A minibinder against a Limnohabitans phosphopantetheinyl transferase

A phenylalanine on the last strand of the target, a 4'-phosphopantetheinyl transferase domain-containing protein from Limnohabitans sp. Jir72, marked the meeting of two kinds of surface. Its backbone belonged to a strand edge available for hydrogen bonding, and its ring to a broad hydrophobic face. Every structure and outcome described here was computed, so all statements about binding are predictions and none is a measurement.

Target sequence: MALDLECIDPAQEIVFQQFVDSDELQSIRSSLSGLTHLEQISLIWTCKEALGKVMGCGLTVPSDFLAVAGAEPSLCFEQPQGSVSGWRGLFRNCPQFSWYAWKLEDYWLTVVAPAQSRLIFISPSL

Starting binder, 63 residues: MTVIIAIDKSSEKEVEEVKKEESDVDYVNLDEFEDPKEKKIAKKVVSAIASANSSSGGKVVIN

Co-folded model of the target and the binder:
């Protein structure tokens, strides 16, 4: 499994756009229609970063090989300090992996793990 | 596969209990983030997830 944390940074928009093809963007757009274009391509970027870590290749493979495929809402939280929205999806060429992503403030937190994995989140509020 | 995402080192006792009950476990601790701002953001996200069910005692499972 791998984690990635990525800033949704307007200064990076041109870079993120270079790693995103139109087909994969369309595959997620309806589920993320409430998000800006920058937020959507930043999500795809962080998914590809995390997948590259899992596979041990980084971003040395062609970006279209790491393409995402589809998205659905997963978990959304309303907190006094703001909301945390969550999505999950698959990869076009790597169906053995799933991605899970949460947005808070100007960041994506992304987890890539084997498909059908159990994710257990533990806080020290004992 | 079970993936454990823990906010910090104080959760290690509960992590070890989960590892005893699960086979094929992968684990990450958010204290491993080097950037203090990124660490803080990641911990906020996980805290929100882990607090989603008040009866869970700071632990949430996503299947």
């Amino acid at each position: 499994m791998a984690l990635d944390l990525e800033c949704i940074d307007p200064a990076q928009e041109i870079v993120f756009q270079q790693f995103v093809d139109s087909d994969e963007l369309q595959s997620i757009r309806s589920s993320l229609s409430g998000l800006t274009h920058l937020e959507q391509i930043s999500l795809i970027w962080t998914c590809k970063e995390a997948l590259g870590k899992v596979m041990g290749c980084g971003l040395t493979v062609p970006s279209d090989f790491l393409a995402v495929a589809g998205a659905e809402p997963s978990l959304c939280f309303e907190q006094p300090q703001g909301s945390v929205s969550g999505w999950r999806g698959l990869f076009r060429n790597c169906p053995q992996f799933s991605w899970y992503a949460w947005k808070l403030e100007d960041y994506w937190l992304t987890v890539v793990a084997p498909a059908q994995s159990r994710l257990i989140f533990i806080s020290p509020s004992l | 596969m079970t993936v454990i995402i823990a906010i910090d080192k104080s959760s290690e006792k509960e992590v070890e209990e989960v590892k005893k009950e699960e086979s094929d476990v992968d684990y990450v601790n958010l204290d491993e983030f080097e950037d203090p701002k990124e660490k803080k953001i990641a911990k906020k996200v996980v805290s929100a997830i882990a607090s989603a069910n008040s009866s869970s005692g700071g632990k949430v499972v996503i299947n």

The binder's first and third strands made backbone hydrogen bonds along target residues Arg118 to Ser123, the stretch containing that phenylalanine, Phe121. Its second helix lay across target Phe77, Trp102, Leu104 and Phe121, while its second strand and the following loop met target Met1, Leu3 and Leu5. Each mutant carried two swaps in the binder and was compared with the best design up to that point, the current lead.

F33L+V45L was predicted to be harmless, but offered no gain and was not kept. In the binder's second helix, Leu45 touched target Trp102, Leu104 and Leu109 just as valine had, suggesting room for a slightly larger aliphatic group. In the loop, binder Leu33 no longer held the contact that phenylalanine had made with target Leu5.

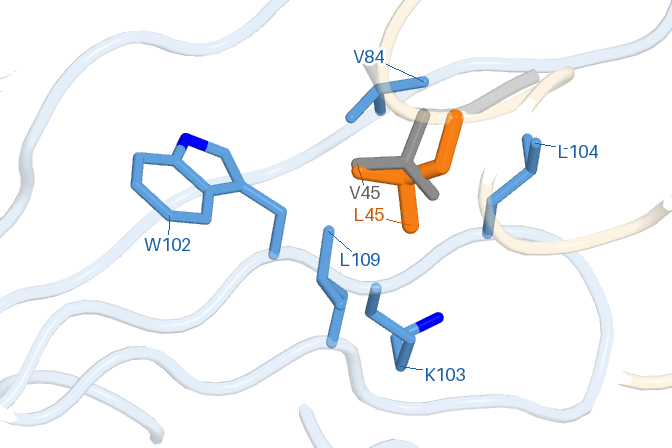
The V45L swap, with the old side chain in gray, the new one in orange, and target residues including Trp102, Leu104 and Leu109 in blue. Dashes in these pictures mark polar contacts in a single prediction; a bond that most other predictions lack is treated as absent in the text.

I7P+E22Y left predicted binding about the same, and the starting design stayed. Proline has no amide hydrogen, and at binder position 7 it lost the backbone hydrogen bond to target Ile122. Binder Tyr22, also in a loop, traded a salt bridge with target Arg118 for contact with Arg118 and Ile120. The effects may have cancelled, or both may have been small.

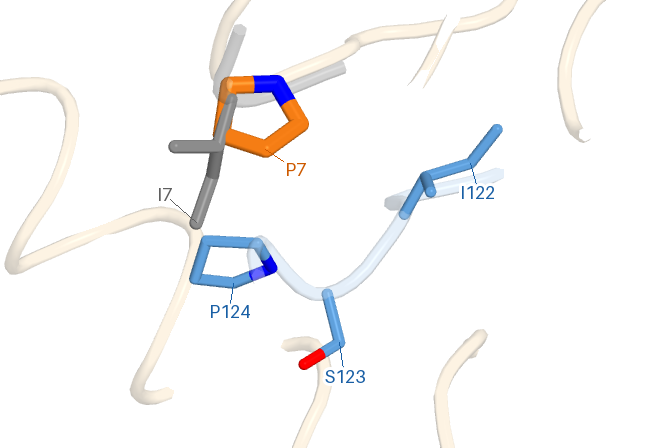
I7P beside target Ile122, Ser123 and Pro124.

I5F+S11N was expected to hurt. On the first strand, binder Phe5 kept isoleucine's contacts and added target Leu119, while binder Asn11 settled against target Ile122. However, binder Ile4 lost its contact with that same Ile122, and binder Ile7 its backbone hydrogen bond to it. The bulky ring may have disturbed the strand pairing.

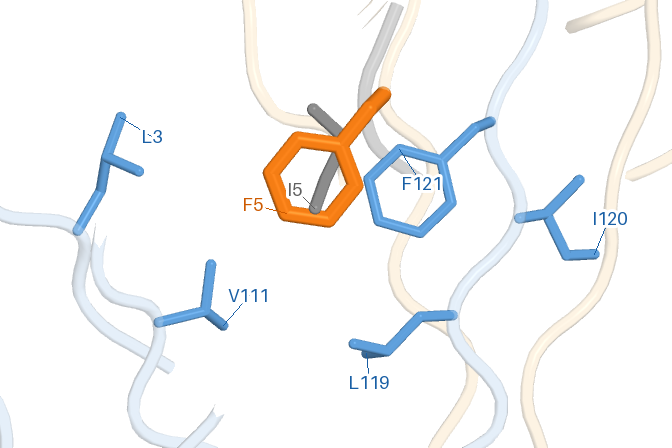
I5F with target Val111, Leu119, Ile120 and Phe121.

V18F+K44L made no appreciable difference to predicted binding and was set aside. Binder Phe18, in the first helix, rested on target Ile120, which valine had only grazed. In the second helix, binder Leu44 gave up a salt bridge to target Glu105 for nonpolar contact with Leu104. Surface salt bridges often contribute little, which could explain the even exchange.

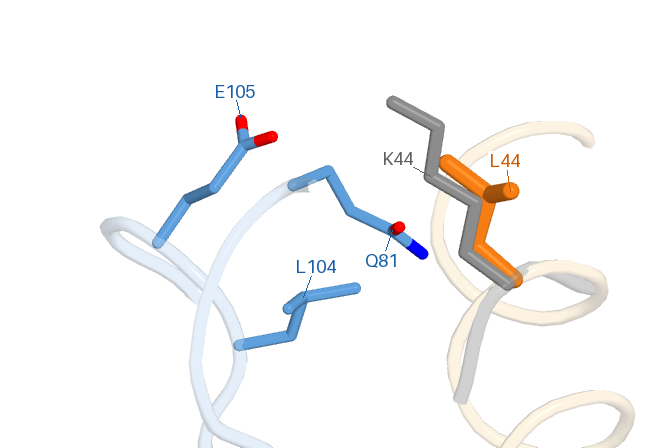
K44L near target Gln81, Leu104 and Glu105.

D26M+V46L was a predicted loss. Binder Met26, on the second strand, still touched target Met1 but lacked aspartate's hydrogen bond to its backbone. Binder Leu46, in the second helix, stayed on target Phe121 and also reached Leu109. Crowding by the longer side chain was possible, but the contacts did not settle which swap was responsible.

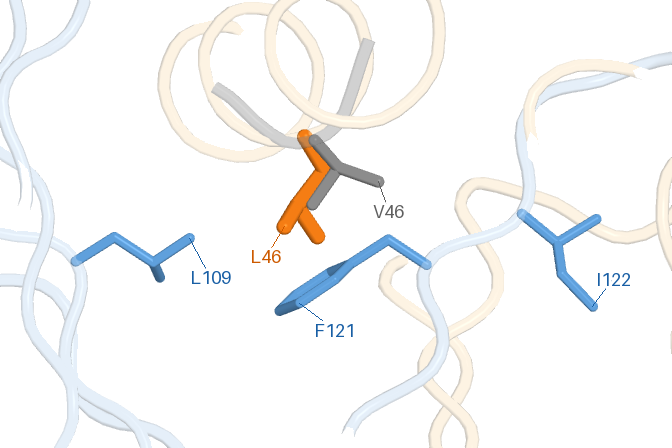
V46L with target Leu109, Phe121 and Ile122.

A6P+I49M was far less likely to bind, by the model, and yielded no reliable complex. Binder Ala6 had hardly met the target, but it lay in the first strand, where proline tends to break sheet hydrogen bonding. Binder Ile49 had projected from the second helix among target Phe77, Trp102 and Phe121, an aromatic cluster that flexible methionine may have filled less well.

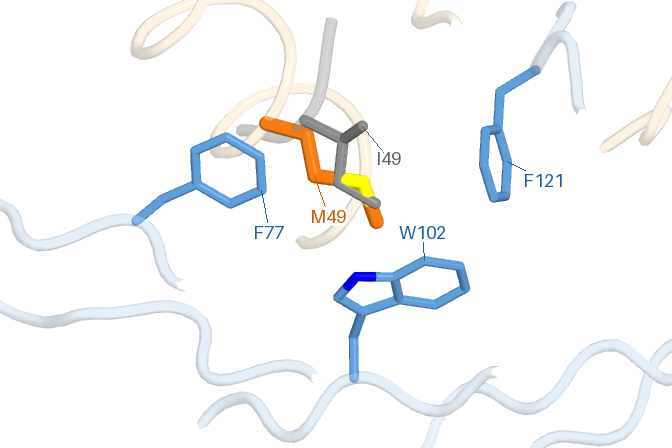
I49M among target Phe77, Trp102 and Phe121.

A48L+V60A was predicted to strengthen binding and became the current lead. Binder Ala48 had reached only target Val84 from the second helix. Leucine extended to target Gln79, Gln81, Gly82, Ser83 and Leu104 as well, plausibly covering surface that a methyl group left open. On the third strand, binder Ala60 retained the backbone hydrogen bond to target Phe121. Position 48 changed more visibly, though either swap could have contributed.

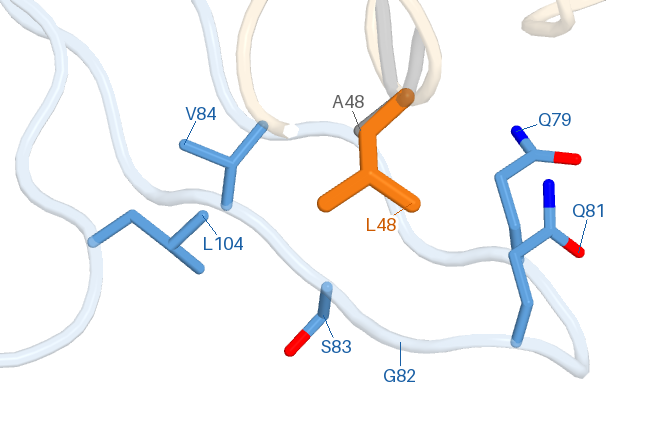
A48L with target Gln79, Gln81, Gly82, Ser83, Val84 and Leu104.

I5L+I49Y brought a large predicted loss. Binder Leu5 preserved the strand pairing and added target Leu3. Binder Tyr49 remained in the aromatic cluster, reached target Leu75 and Val84, and formed hydrogen bonds to target Trp102 and the Leu75 backbone. Nearby, binder Leu48 parted from target Leu104, and binder Ile62 from target Trp102. The large, polar-tipped ring may have won its contacts by displacing its neighbors.

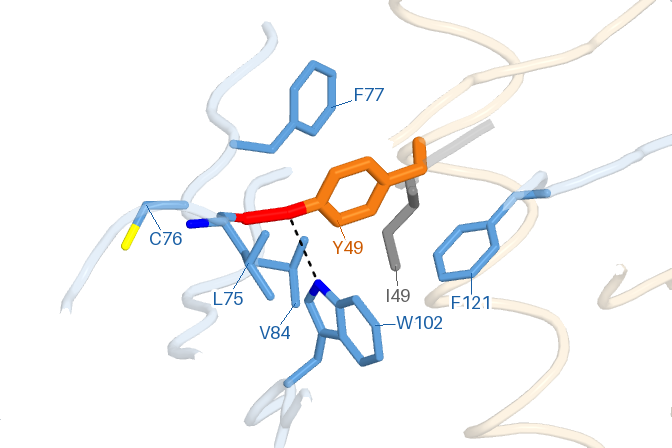
I49Y among target Leu75, Phe77, Val84, Trp102 and Phe121.

E14L+V45K was predicted to be very harmful, and the binder could not be placed with confidence. Binder Glu14, in the first helix, had touched target Ile122 and hydrogen-bonded to Ser125. Binder Val45 had faced target Trp102, Leu104 and Leu109. Since leucine had been tolerated at position 45, burying a lysine charge there was a likely cause, although the loss of Glu14 may also have mattered.

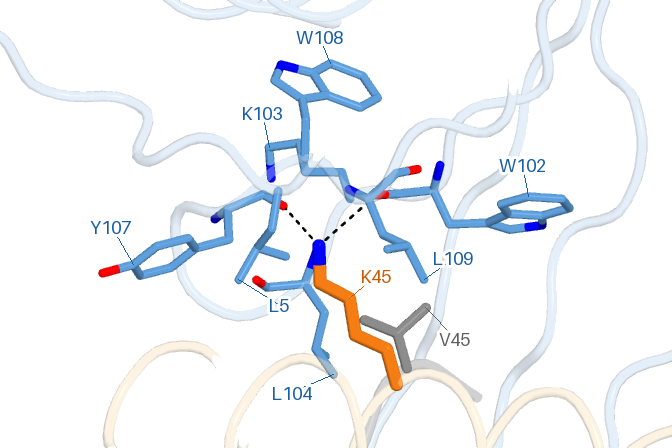
V45K with target Trp102, Leu104, Tyr107 and Leu109.

With E38Y+L48F, predicted binding was essentially unchanged, and the current lead stood. Binder Tyr38, in the second helix, kept glutamate's contact with target Leu5 and added Tyr107. Binder Phe48 covered the same target residues from Gln79 to Val84 as leucine but missed Leu104. That patch seemed to accept a ring without rewarding the extra bulk.

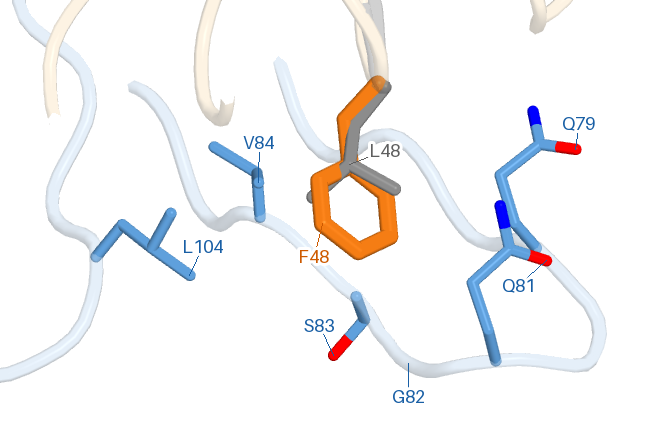
L48F against target Gln79, Gln81, Ser83, Val84 and Leu104.

D26T+L48M was predicted to weaken binding. Binder Thr26 stayed against target Met1 without the hydrogen bond to its backbone. Binder Met48 lost leucine's contacts with target Gln81 and Gly82, so an unbranched chain may have covered the patch less well than leucine or phenylalanine.

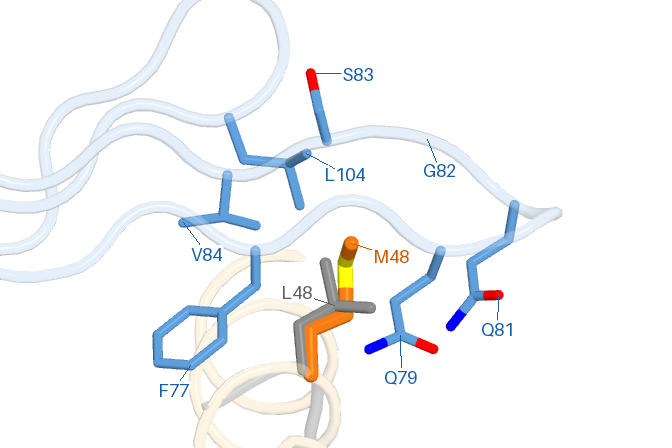
L48M with target Gln79, Gln81, Gly82, Val84 and Leu104.

D26L+N29T was expected to help, and both second-strand swaps were carried forward. Binder Leu26 lay against target Met1 and also lacked the hydrogen bond, so that bond was evidently dispensable. Binder Thr29 just brushed target Leu3, where asparagine had made no lasting contact. In the following loop, binder Glu32 gained target Leu3, and binder Phe33 gained target Asp4 and Leu109. The benefit may have come indirectly, from a better seating of this loop.

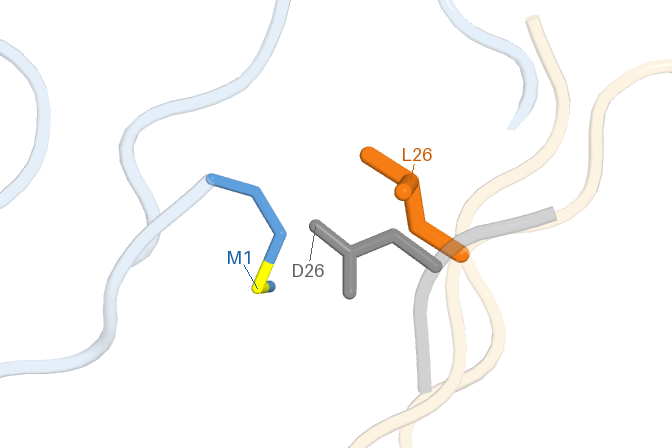
D26L next to target Met1.

E32F+E38Y was expected to hurt severely, and no trustworthy arrangement of the complex emerged. The binder's two glutamates had touched target Leu3 and Leu5, respectively. Because E38Y had been tolerated in an earlier background, suspicion fell on E32F, whose ring might have unseated the loop, though the combination could also have been at fault.

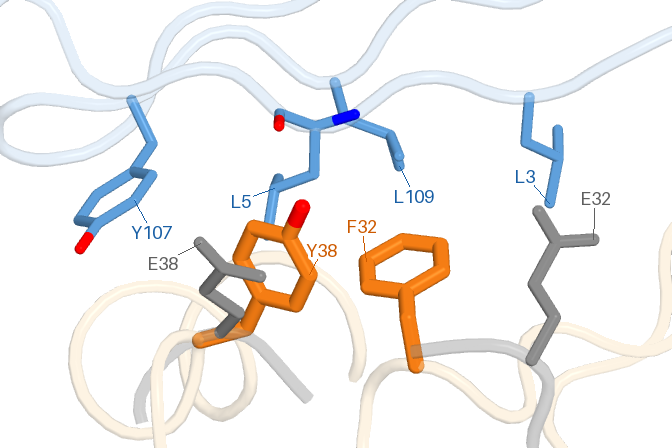
E32F+E38Y, overlaid on the earlier design's pose, with target Leu3, Leu5, Tyr107 and Leu109.

D8E+A60V was predicted to weaken binding greatly. Binder Asp8, in a loop, had only skimmed target Pro124, and glutamate made no consistent contact. Restoring valine at binder position 60 left the backbone hydrogen bond to target Phe121 intact. The contacts did not explain the loss, but it cautioned against treating the earlier V60A as a bystander.

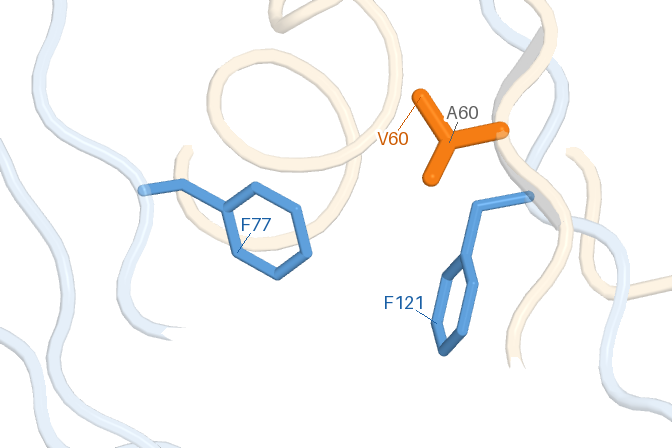
A60V near target Phe77 and Phe121.

By the model, I4T+V61R was much less likely to bind. Binder Thr4 still met target Ile122 from the first strand, though threonine offers less nonpolar surface than isoleucine. On the third strand, binder Arg61 kept valine's contacts with target Arg118 and Ile120 but brought a positive charge close to that of Arg118. Repulsion was a reasonable explanation for at least part of the loss.

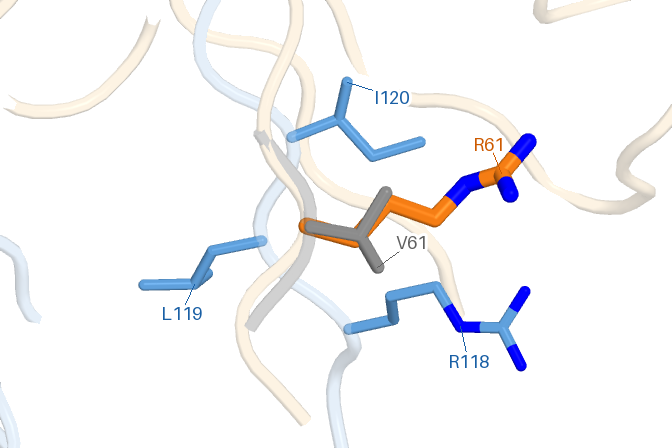
V61R beside target Arg118, Leu119 and Ile120.

L26E+L48A was predicted to be harmful. Binder Glu26 restored a hydrogen bond to the backbone of target Met1, while binder Ala48 withdrew from target Gln81, Gly82 and Leu104, keeping only Gln79 and Val84. The result fitted a preference for bulk at position 48, although removing Leu26 could have shared the blame.

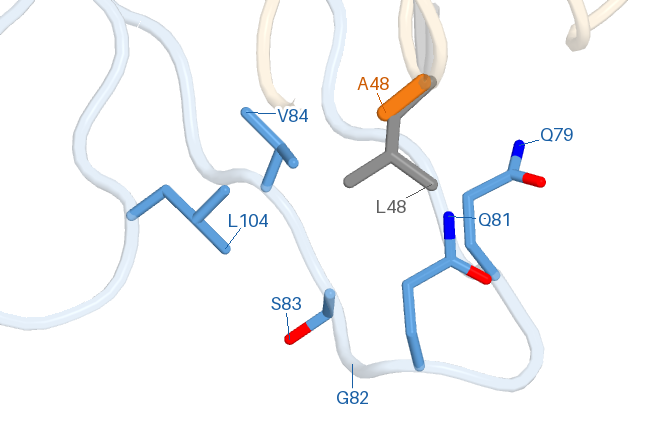
L48A with target Gln79, Gln81, Gly82, Val84 and Leu104.

V28S+I49H gave a steep predicted loss, with no dependable bound structure. Binder Val28 had leaned from the second strand onto target Met1 and Leu3, and binder Ile49 had occupied the aromatic cluster. Both swaps offered polar groups to nonpolar surfaces, where the cost of shedding water would probably go unrepaid.

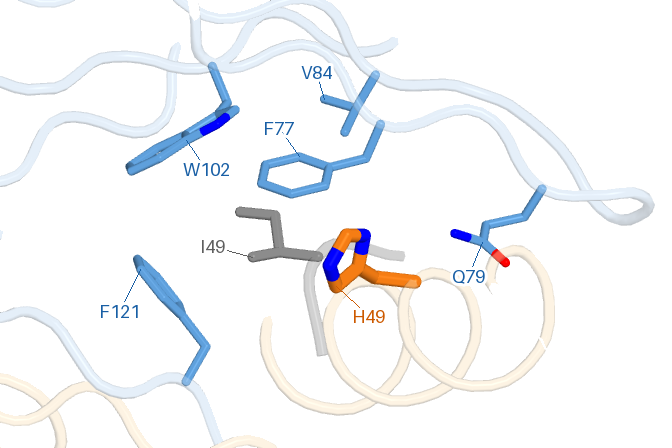
I49H, overlaid on the earlier design's pose, with target Phe77, Trp102 and Phe121.

I7V+F33H was expected to hurt badly. Binder Val7 kept isoleucine's backbone hydrogen bond to target Ile122 and its contacts with Ser123 and Pro124. Binder His33 retained target Leu3 but lost Asp4, Leu5 and Leu109, and binder Val28 and Glu32 came away from target Leu3. This pointed to the smaller, more polar ring. Leucine had been tolerated at position 33, but it is nonpolar and was tried before the loop gained its wider contacts.

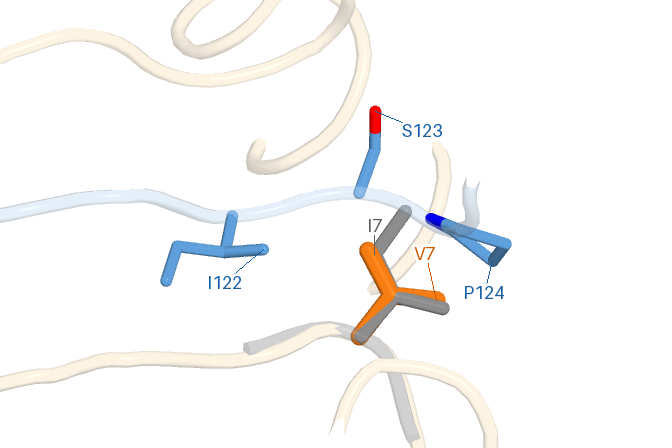
I7V alongside target Ile122, Ser123 and Pro124.

S11V+E22Y was a predicted gain and became the current lead. In its loop, binder Val11 made steady contact with target Ile122, Ser123 and Pro124, which serine had scarcely reached. Binder Tyr22 again replaced the salt bridge by lying against target Arg118 and Ile120, and binder Thr2 gained a hydrogen bond to that arginine. E22Y had brought no net gain alongside I7P, so either Val11 supplied the benefit or proline had masked the tyrosine's.

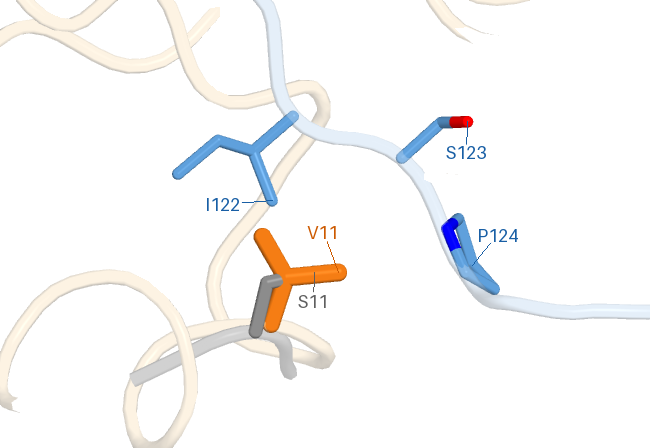
S11V with target Ile122, Ser123 and Pro124.

That mutant was the best design overall. It carried S11V+E22Y+D26L+N29T+A48L+V60A, had a confidently predicted interface, and was far more likely to bind than the starting design, by the model.

Final binder sequence: MTVIIAIDKSVEKEVEEVKKEYSDVLYVTLDEFEDPKEKKIAKKVVSLIASANSSSGGKAVIN

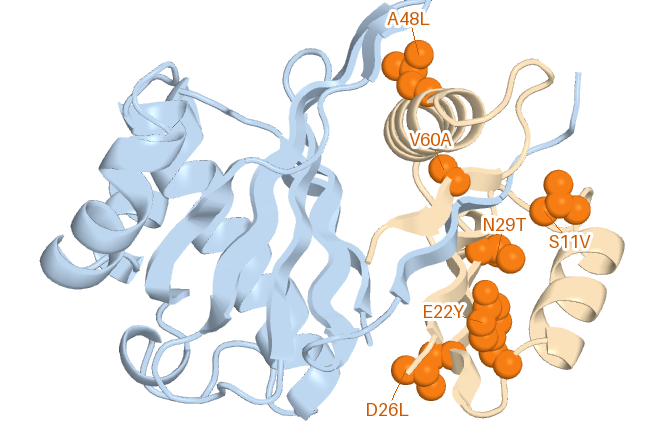
The whole final complex, with the target in pale blue, the binder in pale orange and the side chains that differ from the start as orange spheres.

Because the swaps came in pairs, the preferences of single positions remained inferences. Taken together, the predictions favored a binder whose first and third strands paired with the target backbone from Arg118 to Ser123, and whose second helix set nonpolar side chains on the hydrophobic face. They favored isoleucine at binder positions 5 and 49 around target Phe121, an aliphatic residue at 45 against target Trp102, Leu104 and Leu109, and leucine or phenylalanine at 48 over the target's Gln79 to Val84 patch. At the margins, they favored binder Leu26, Val28 and Phe33 on the target's N-terminal residues, and binder Val11 and Tyr22 along its C-terminal stretch. Binder Thr29 and Ala60 belonged to the favored set too, for reasons the contacts left unclear.

The changes to avoid, by the same predictions, were charged or polar groups at binder positions 28, 33, 45 and 49, a positive charge beside target Arg118, proline within the first strand, and reshaping of binder Ile5 or Ile49, even where the replacement touched more of the target.